Side-chain edits in a minibinder against a phage 8-oxo-dGTP diphosphatase

A tryptophan marked the binding site on the 8-oxo-dGTP diphosphatase from Caudoviricetes, offering its backbone for pairing with a binder strand and its indole ring for packing. The site also included a hydrophobic patch and a pair of arginines. An 82-residue minibinder was edited against this surface, each design being made from, and compared with, the best one so far, called the template. All structures, and all gains or losses in binding, were computed rather than measured.

Target sequence: MEKRGVYAIIRNTATGDVLLARRSAKVNNAGTWNLPGGRLDSGEKAAVALRRELAEELGWHTIKSEPWKRIKADKLDADRVYVLINLTHVPPITLNDEHDRFLWIQPQMLRLFQTNPPTKHFLSTVNVLEVLNHG

Starting binder sequence: MTLPPDEGIRLKSLTLEYDEDGEVKRATIEFVATAPGHPPFTRRFVYDADEENGKGKTVPVYIDDALERFAAQYLAARAAAQ

Computed backbone of the complex, before any changes:
């Protein structure tokens, strides 16, 4: 089983808010909030996996990837890739059945949410405001 | 009925009031939803640890409950505007 995962920190630049989606009853860690993303398929590159996951989870089939920036920090799990995506125009979101809600959240409030393991790892390991200000 | 595809729901504010022991006593949660061609829809929800709606629950539970209530009210408002 592929051990690596890729997760998107999606920021609406007009508000500064970051997107989380709540996991539905159909998946593990149901009811927790997560950064959109998932595990890589066998042999899949992280950018390809993230584009696939955003299409599946949010309905974003033609999102431009040019501004994508990998977030690097020494204490981040080597098997988890975190990508900053700054959007000036947010496409409409259509959730698939893996999530039942989404919410735009000010970065300083993210830690008040109950989150799944990859998201909790990110929030507990990096200073989110510094990452967003310098990414 | 699920929420329509739109620009989304924002957590506009989350205000916590604490008791003498540092535990959350009251949470005030405000959401706003925006969609093209519609005015912003905003609602505020209050949870109190001493009241039935807050007793024995945590802030993540308040957020989830408030969000479900908000979503239902927003859908009803969208339907009434058509």
């Amino acid at each position: 089983m592929e051990k690596r995962g890729v997760y998107a920190i999606i920021r609406n630049t007009a508000t500064g808010d970051v997107l989380l989606a709540r996991r539905s009853a159909k998946v593990n860690n149901a009811g927790t909030w997560n950064l959109p993303g998932g595990r890589l398929d066998s042999g899949e590159k992280a950018a390809v996996a993230l584009r696939r996951e955003l299409a599946e989870e949010l309905g974003w089939h033609t999102i431009k990837s040019e501004p994508w920036k990998r977030i690097k920090a020494d204490k981040l799990d080597a098997d988890r890739v975190y990508v900053l995506i700054n959007l000036t125009h947010v496409p409409p979101i259509t959730l698939n059945d893996e999530h039942d809600r989404f919410l735009w959240i000010q970065p300083q409030m993210l830690r008040l949410f109950q989150t799944n393991p990859p998201t909790k790892h990110f929030l507990s390991t990096v200073n989110v405001l510094e990452v967003l200000n310098h990414g | 009925m699920t929420l329509p595809p739109d620009e989304g729901i924002r957590l506009k504010s989350l205000t916590l009031e604490y008791d003498e022991d540092g535990e959350v006593k009251r949470a005030t949660i405000e959401f706003v939803a925006t969609a093209p061609g519609h005015p912003p829809f905003t609602r505020r929800f209050v949870y109190d640890a001493d009241e039935e709606n807050g007793k024995g629950k945590t802030v993540p539970v308040y957020i989830d409950d408030a969000l479900e209530r908000f979503a239902a009210q927003y859908l009803a408002a969208r339907a009434a505007a058509q």

In the starting model, Ile9 and Leu11 on the binder's first strand formed backbone hydrogen bonds with target Trp104. The binder's first helix lay across target Phe113 and Trp33 and reached target Arg22 and Arg101.

The first design combined S13L and E68A. Binder Ser13, on the first strand, only grazed target Met109, while Glu68, on the helix, formed salt bridges with target Arg22 and Arg101. The design ranked lower than the template. Leu13 gained no real contact and Ala68 had no steady partner, so the lost charge pairing was the likely cost.

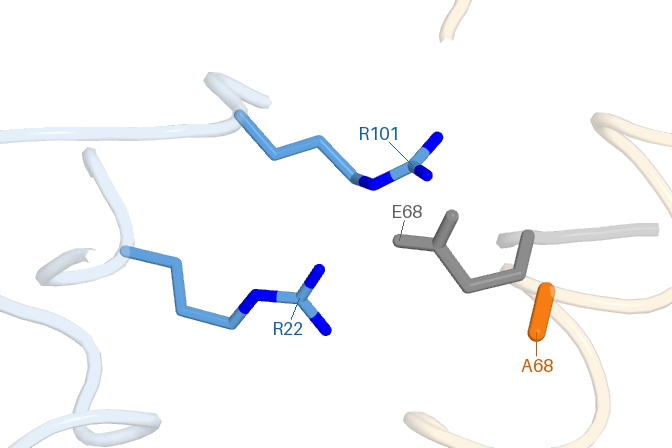
Binder edit E68A near target Arg22 and Arg101, with the old side chain in gray, the new one in orange and target residues in blue. These views use one predicted model apiece and draw its polar contacts as dashes; the text follows the consensus of the predictions, so the two can differ.

K12R and E68K changed a strand lysine whose backbone hydrogen-bonded to target Gln106, along with the same glutamate. This was a far poorer predicted binder, and it could not be placed reliably on the target. A lysine facing the target arginines would probably be repelled, although the effect of K12R was not separated.

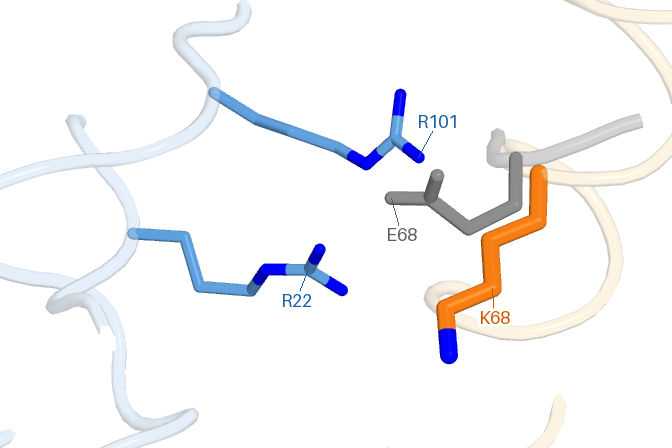
Binder edit E68K beside target Arg22 and Arg101.

E68A was next paired with G8Q, at a strand glycine that lay just within reach of target Phe102. The design ranked about level with the template, which was kept. Gln8 hydrogen-bonded to target Trp104, while Ala68 only brushed target Arg101. The new bond may have offset the missing salt bridges.

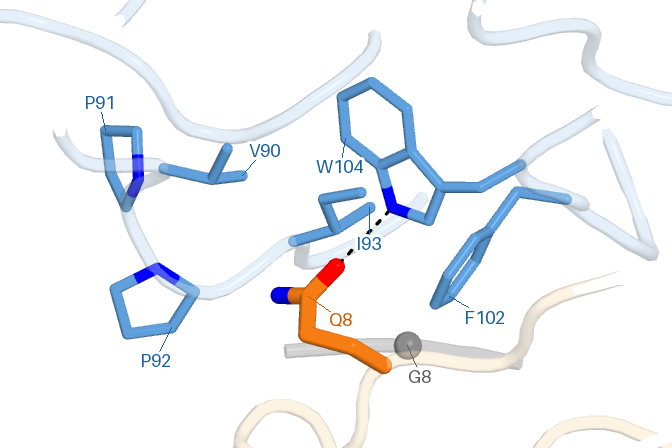
Binder edit G8Q among target Val90, Pro91, Pro92, Ile93, Phe102 and Trp104.

L14F and E68N replaced the strand leucine resting on target Met109 and Leu112 and, again, the salt-bridging glutamate. The result scored far below the template. Phe14 kept the same partners, but Asn68 made only a hydrogen bond to target Arg101, and binder Asp64 lost its bond to target Trp33. A weakened polar network, an oversized ring at position 14, or both could have been responsible.

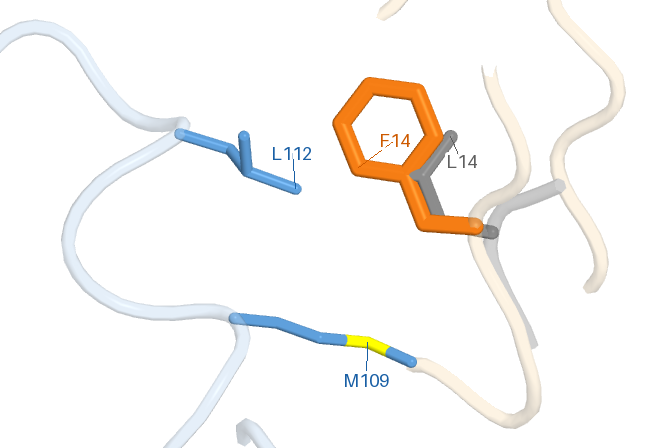
Binder edit L14F against target Met109 and Leu112.

G8E and L14I revisited the glycine near target Phe102 and the leucine on target Met109 and Leu112. This design was predicted to bind more tightly and became the template. Glu8 hydrogen-bonded to target Asn12 and lay against Trp104. Ile14 retained only target Leu112, which binder Ile63 now also contacted. Giving position 8 a side chain plausibly helped, though neither edit was tested alone.

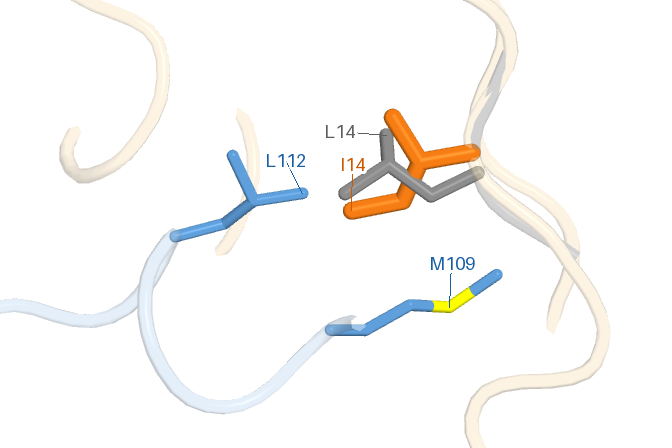
Binder edit L14I against target Met109 and Leu112.

E8F and R10L removed that new glutamate and binder Arg10, which lay against target Thr15 and Trp104 and formed a salt bridge with Asp17. The design ranked far lower, with no dependable binding pose. Nonpolar side chains could not replace the bonds to target Asn12 and Asp17, which suggested that this face of the strand needed polar groups.

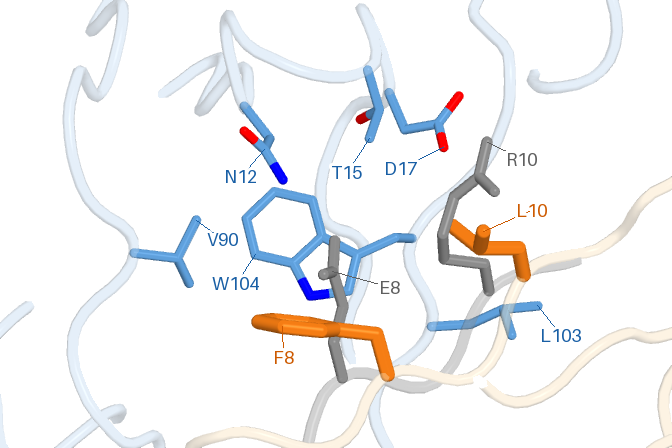
Binder edits R10L and E8F with target Asn12, Thr15, Asp17 and Trp104.

The next design carried L11I and V59W. Binder Leu11 nestled among target Leu103, Ile105, Met109 and Phe113, whereas Val59, on the helix, scarcely reached target Leu112. Together the edits were expected to hurt. Ile11 kept the backbone pairing but lost target Ile105 and Met109, and binder Ile63 left target Leu112. Trp59 hydrogen-bonded to the backbone of that leucine, apparently too little to compensate if the β-branched isoleucine filled the patch less well.

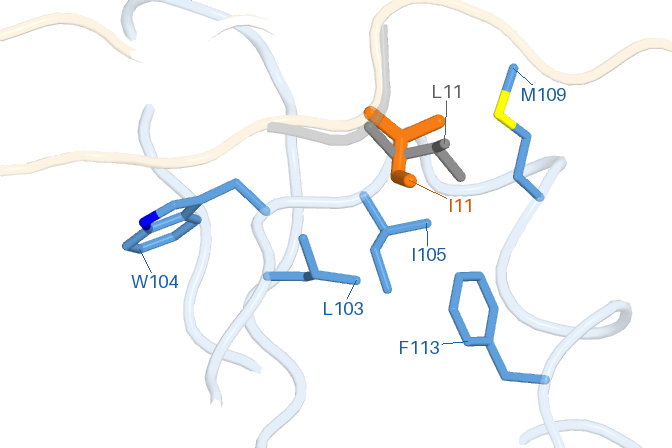
Binder edit L11I with target Leu103, Trp104, Ile105, Met109 and Phe113.

T2P and E7V fell in the binder's N-terminal loop, where Thr2 and Glu7 made glancing contact with target Arg101 and Phe102, respectively. The design scored above the template and replaced it. The new residues were just as peripheral, and a backbone hydrogen bond from binder Pro5 to target Ile93 disappeared. The contacts did not explain the gain.

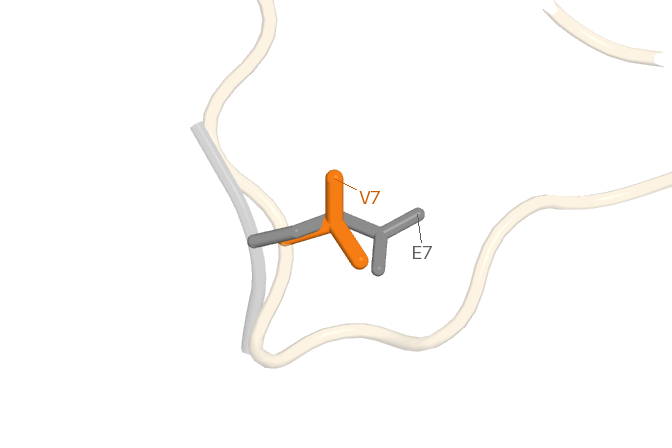
Binder edit E7V, with no target residue near enough to be drawn.

T28V altered a second-strand threonine with no lasting target contact, and P60Q a helix proline resting on target Gln114. Predicted binding was essentially unchanged, and neither edit was kept. Gln60 hydrogen-bonded to the backbone of target Gly31 and Gln114 and lay against Trp33, and the binder's Pro5 bond returned. Losses may have balanced these gains, since binder Leu11 parted from target Ile105 and binder Ile63 from target Leu112.

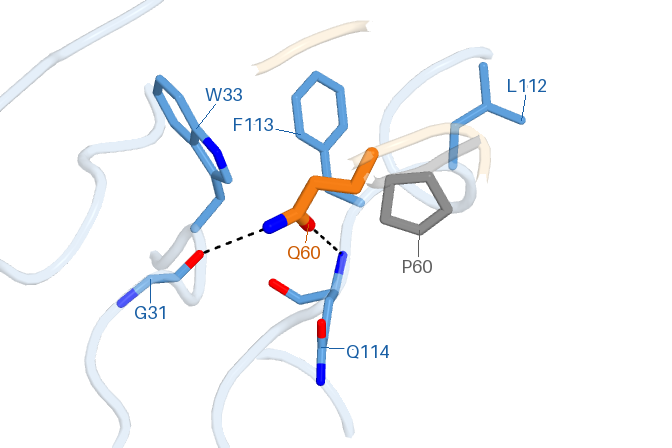
Binder edit P60Q with target Gly31, Trp33, Leu112, Phe113 and Gln114.

I9R and R10E changed the isoleucine whose side chain covered target Leu103 and the arginine paired with target Asp17. The design was predicted to bind far more weakly, and no credible complex emerged. Either edit could have caused this, because one brought a charge to a hydrophobic contact and the other set an acid opposite an acid.

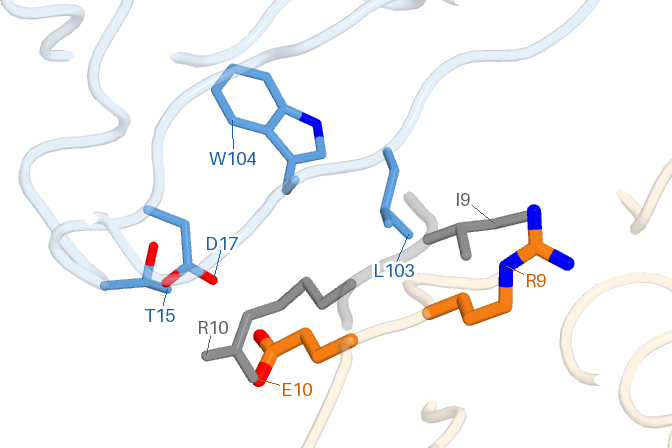
Binder edits R10E and I9R with target Thr15, Asp17, Leu103 and Trp104.

P2Y and L11W introduced aromatic rings at the loop proline skirting target Arg101 and at the leucine in the target's hydrophobic patch. This design scored far below the template and had no reliable pose. Since position 2 was peripheral, the likelier cause was a tryptophan too bulky to fit between target Leu103, Met109 and Phe113 while the strands stayed paired.

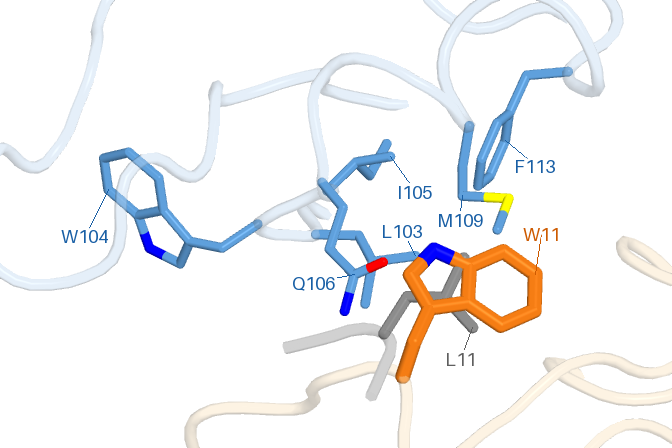
Binder edit L11W with target Leu103, Trp104, Ile105, Gln106, Met109 and Phe113.

R10K and L67M exchanged the arginine spanning target Thr15, Asp17 and Trp104, and a helix leucine lying on target Trp33 and Arg101. The result was a poorer predicted binder. Met67 kept the same partners, and Lys10 kept the salt bridge but no longer lay against target Thr15 or Trp104. Charge alone therefore seemed insufficient at position 10, though a cost from methionine could not be excluded.

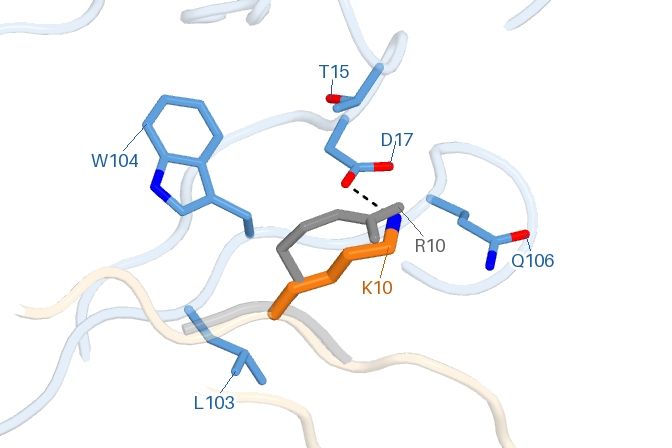
Binder edit R10K with target Thr15, Asp17, Leu103, Trp104 and Gln106.

D64M and E68Y replaced neighboring acids on the binder helix. Asp64 had bonded to target Arg22 and Trp33, and Glu68 to target Arg22 and Arg101. The design ranked far lower, and its position on the target was uncertain. Leaving the arginines without carboxylate partners probably removed an anchor for the helix.

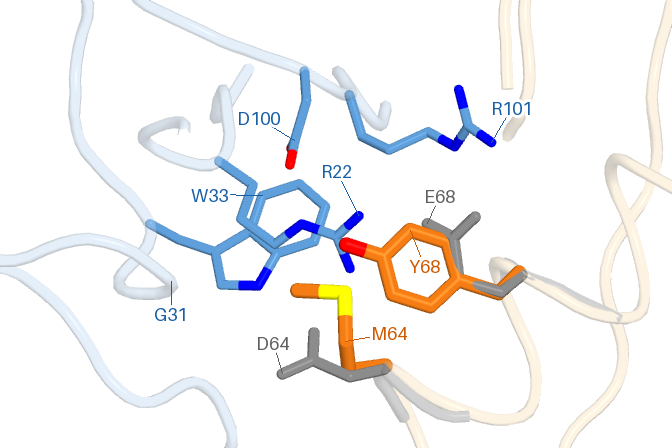
Binder edits D64M and E68Y, laid onto the template's pose, with target Arg22, Gly31, Trp33, Asp100 and Arg101.

F31W and P60N changed the second-strand phenylalanine touching target Leu103 and the proline on target Gln114. The pair was expected to hurt considerably. Both new residues kept those partners, and Asn60 added a hydrogen bond to target Gln114. However, binder Ile9 lost its backbone bond to target Trp104, and binder Arg10 lifted off target Thr15 and Trp104. The larger ring may have displaced the first strand, although the asparagine could also have contributed.

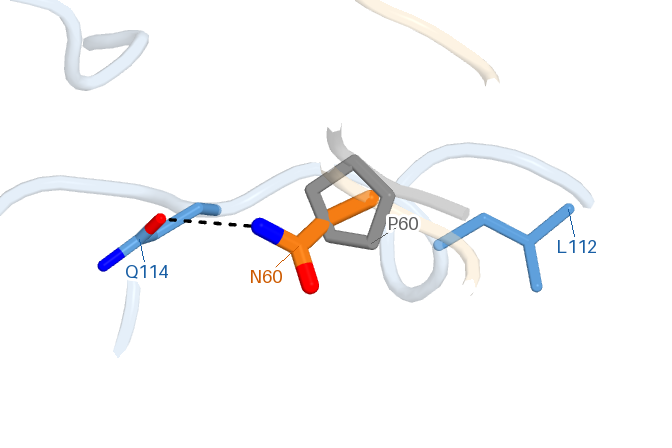
Binder edit P60N beside target Leu112 and Gln114.

I9T and R10Q returned to the isoleucine on target Leu103 and the arginine bridging to target Asp17. The design scored on a par with the template and was not adopted. Thr9 preserved the packing and backbone bond, while Gln10 hydrogen-bonded to target Asp17 and stayed against Trp104, with some packing rearranged nearby. The salt bridge thus appeared dispensable when a polar side chain still reached both of these target residues.

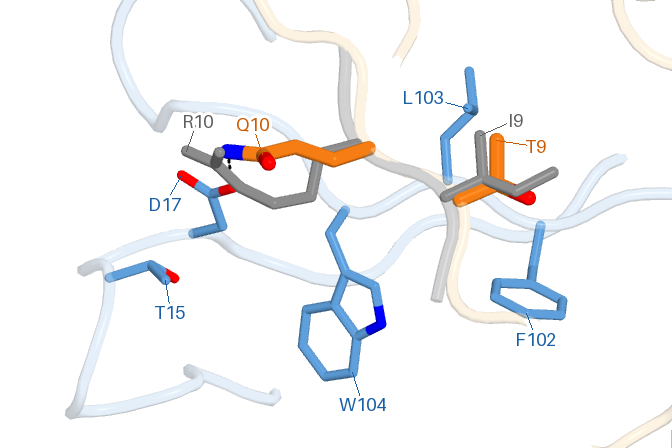
Binder edits R10Q and I9T with target Thr15, Asp17, Phe102, Leu103 and Trp104.

L11H and I14R substituted the leucine in the hydrophobic patch and the isoleucine on target Leu112. Binding was predicted to be far weaker. His11 kept the backbone pairing but lost target Leu103 and Ile105, and Arg14 found no stable partner. Despite some new contacts elsewhere, binder Arg10 left target Trp104 and binder Asp64 lost its salt bridge to target Arg22. Polar side chains probably suited this nonpolar surface poorly.

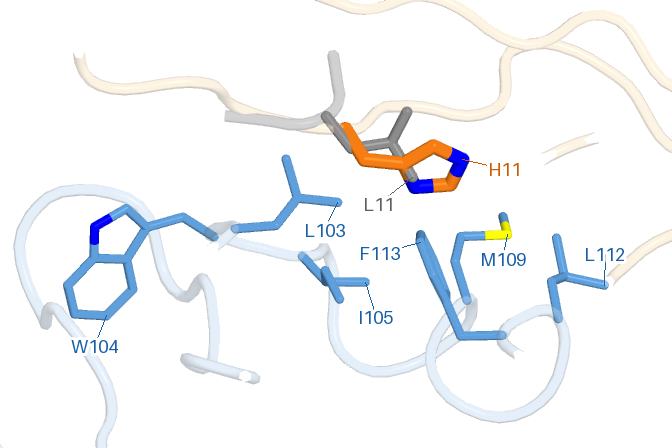
Binder edit L11H with target Leu103, Trp104, Ile105, Met109, Leu112 and Phe113.

E8Q and A71V changed the glutamate, which in this template only rested on target Trp104, and a helix alanine at the fringe of target Arg101. The design ranked higher and became the template. Gln8 hydrogen-bonded to target Trp104 and the backbone of Pro91, and Val71 packed against target Arg101. Binder Pro5 regained its bond to target Ile93, while binder Met1 and Pro60 lost contacts with target Arg101 and Gln114, respectively. An amide can donate a hydrogen bond to a backbone carbonyl, unlike a carboxylate, and valine reaches farther than alanine, so either edit may have helped.

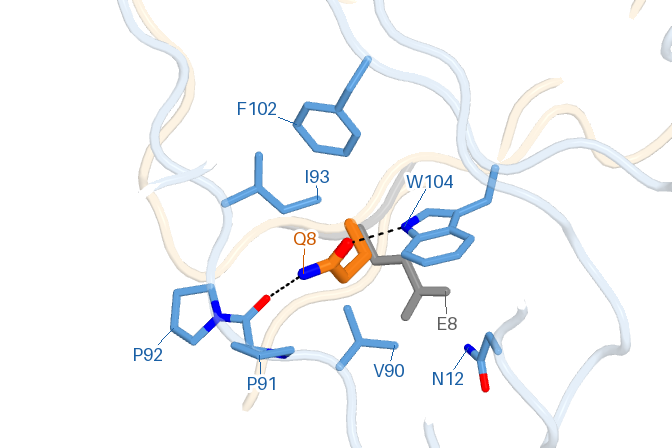
Binder edit E8Q with target Asn12, Pro91, Ile93, Phe102 and Trp104.

L3M and L67G replaced a loop leucine that grazed target Phe102 and the helix leucine on target Trp33 and Arg101. The design scored below the template. Neither new residue held a target contact, and binder Leu11 lost target Leu103. Glycine was the likelier culprit, since it removed a packing side chain and tends to destabilize helices.

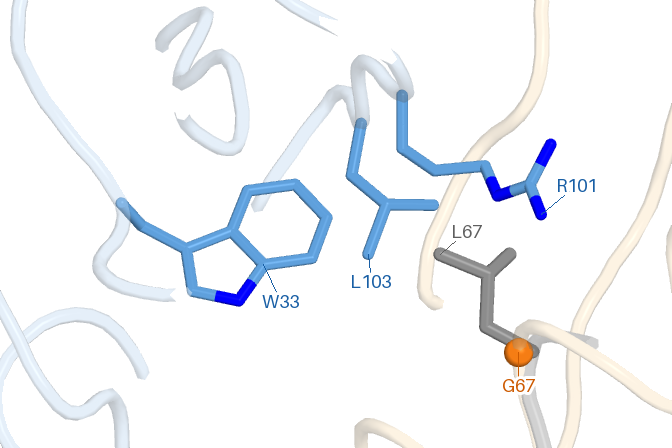
Binder edit L67G with target Trp33, Arg101 and Leu103.

The best design overall was the template produced by E8Q and A71V. It differed from the start by T2P, E7V, G8Q, L14I and A71V, and was a far better predicted binder, with a confidently modelled interface.

Final binder sequence: MPLPPDVQIRLKSITLEYDEDGEVKRATIEFVATAPGHPPFTRRFVYDADEENGKGKTVPVYIDDALERFVAQYLAARAAAQ

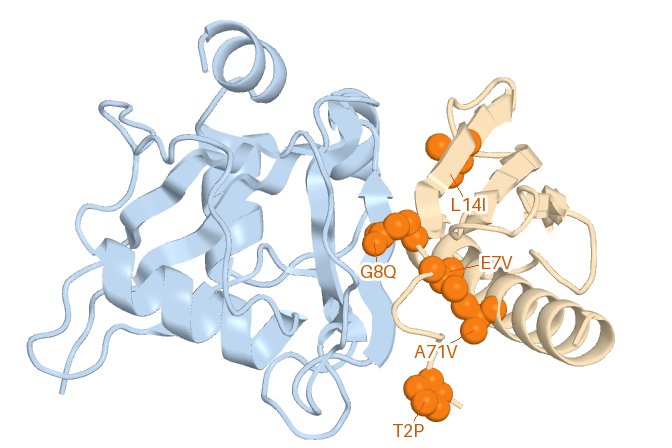
The final complex, with the target in pale blue, the binder in pale orange and side chains that differ from the start as orange spheres.

Although edits were always made in pairs, the predictions as a whole favored a binder strand paired with target Trp104 through the backbone of positions 9 and 11. On one face, they favored long polar side chains, with glutamine or glutamate at binder position 8 and arginine or glutamine at 10 reaching both target Asp17 and Trp104. Over the target's hydrophobic patch of Leu103, Met109, Leu112 and Phe113, they favored isoleucine or threonine at binder position 9, leucine at 11 and isoleucine at 14, supported by binder Phe31 and Ile63. On the binder helix, they favored Asp64 and Glu68 facing the target arginines, with Leu67 and Val71 packing alongside. The features to avoid, judging by the lower-ranked designs, were charges or enlarged rings on the hydrophobic patch, a nonpolar or acidic residue at 10, glycine at 67, and removal or reversal of the negative charges at 64 and 68.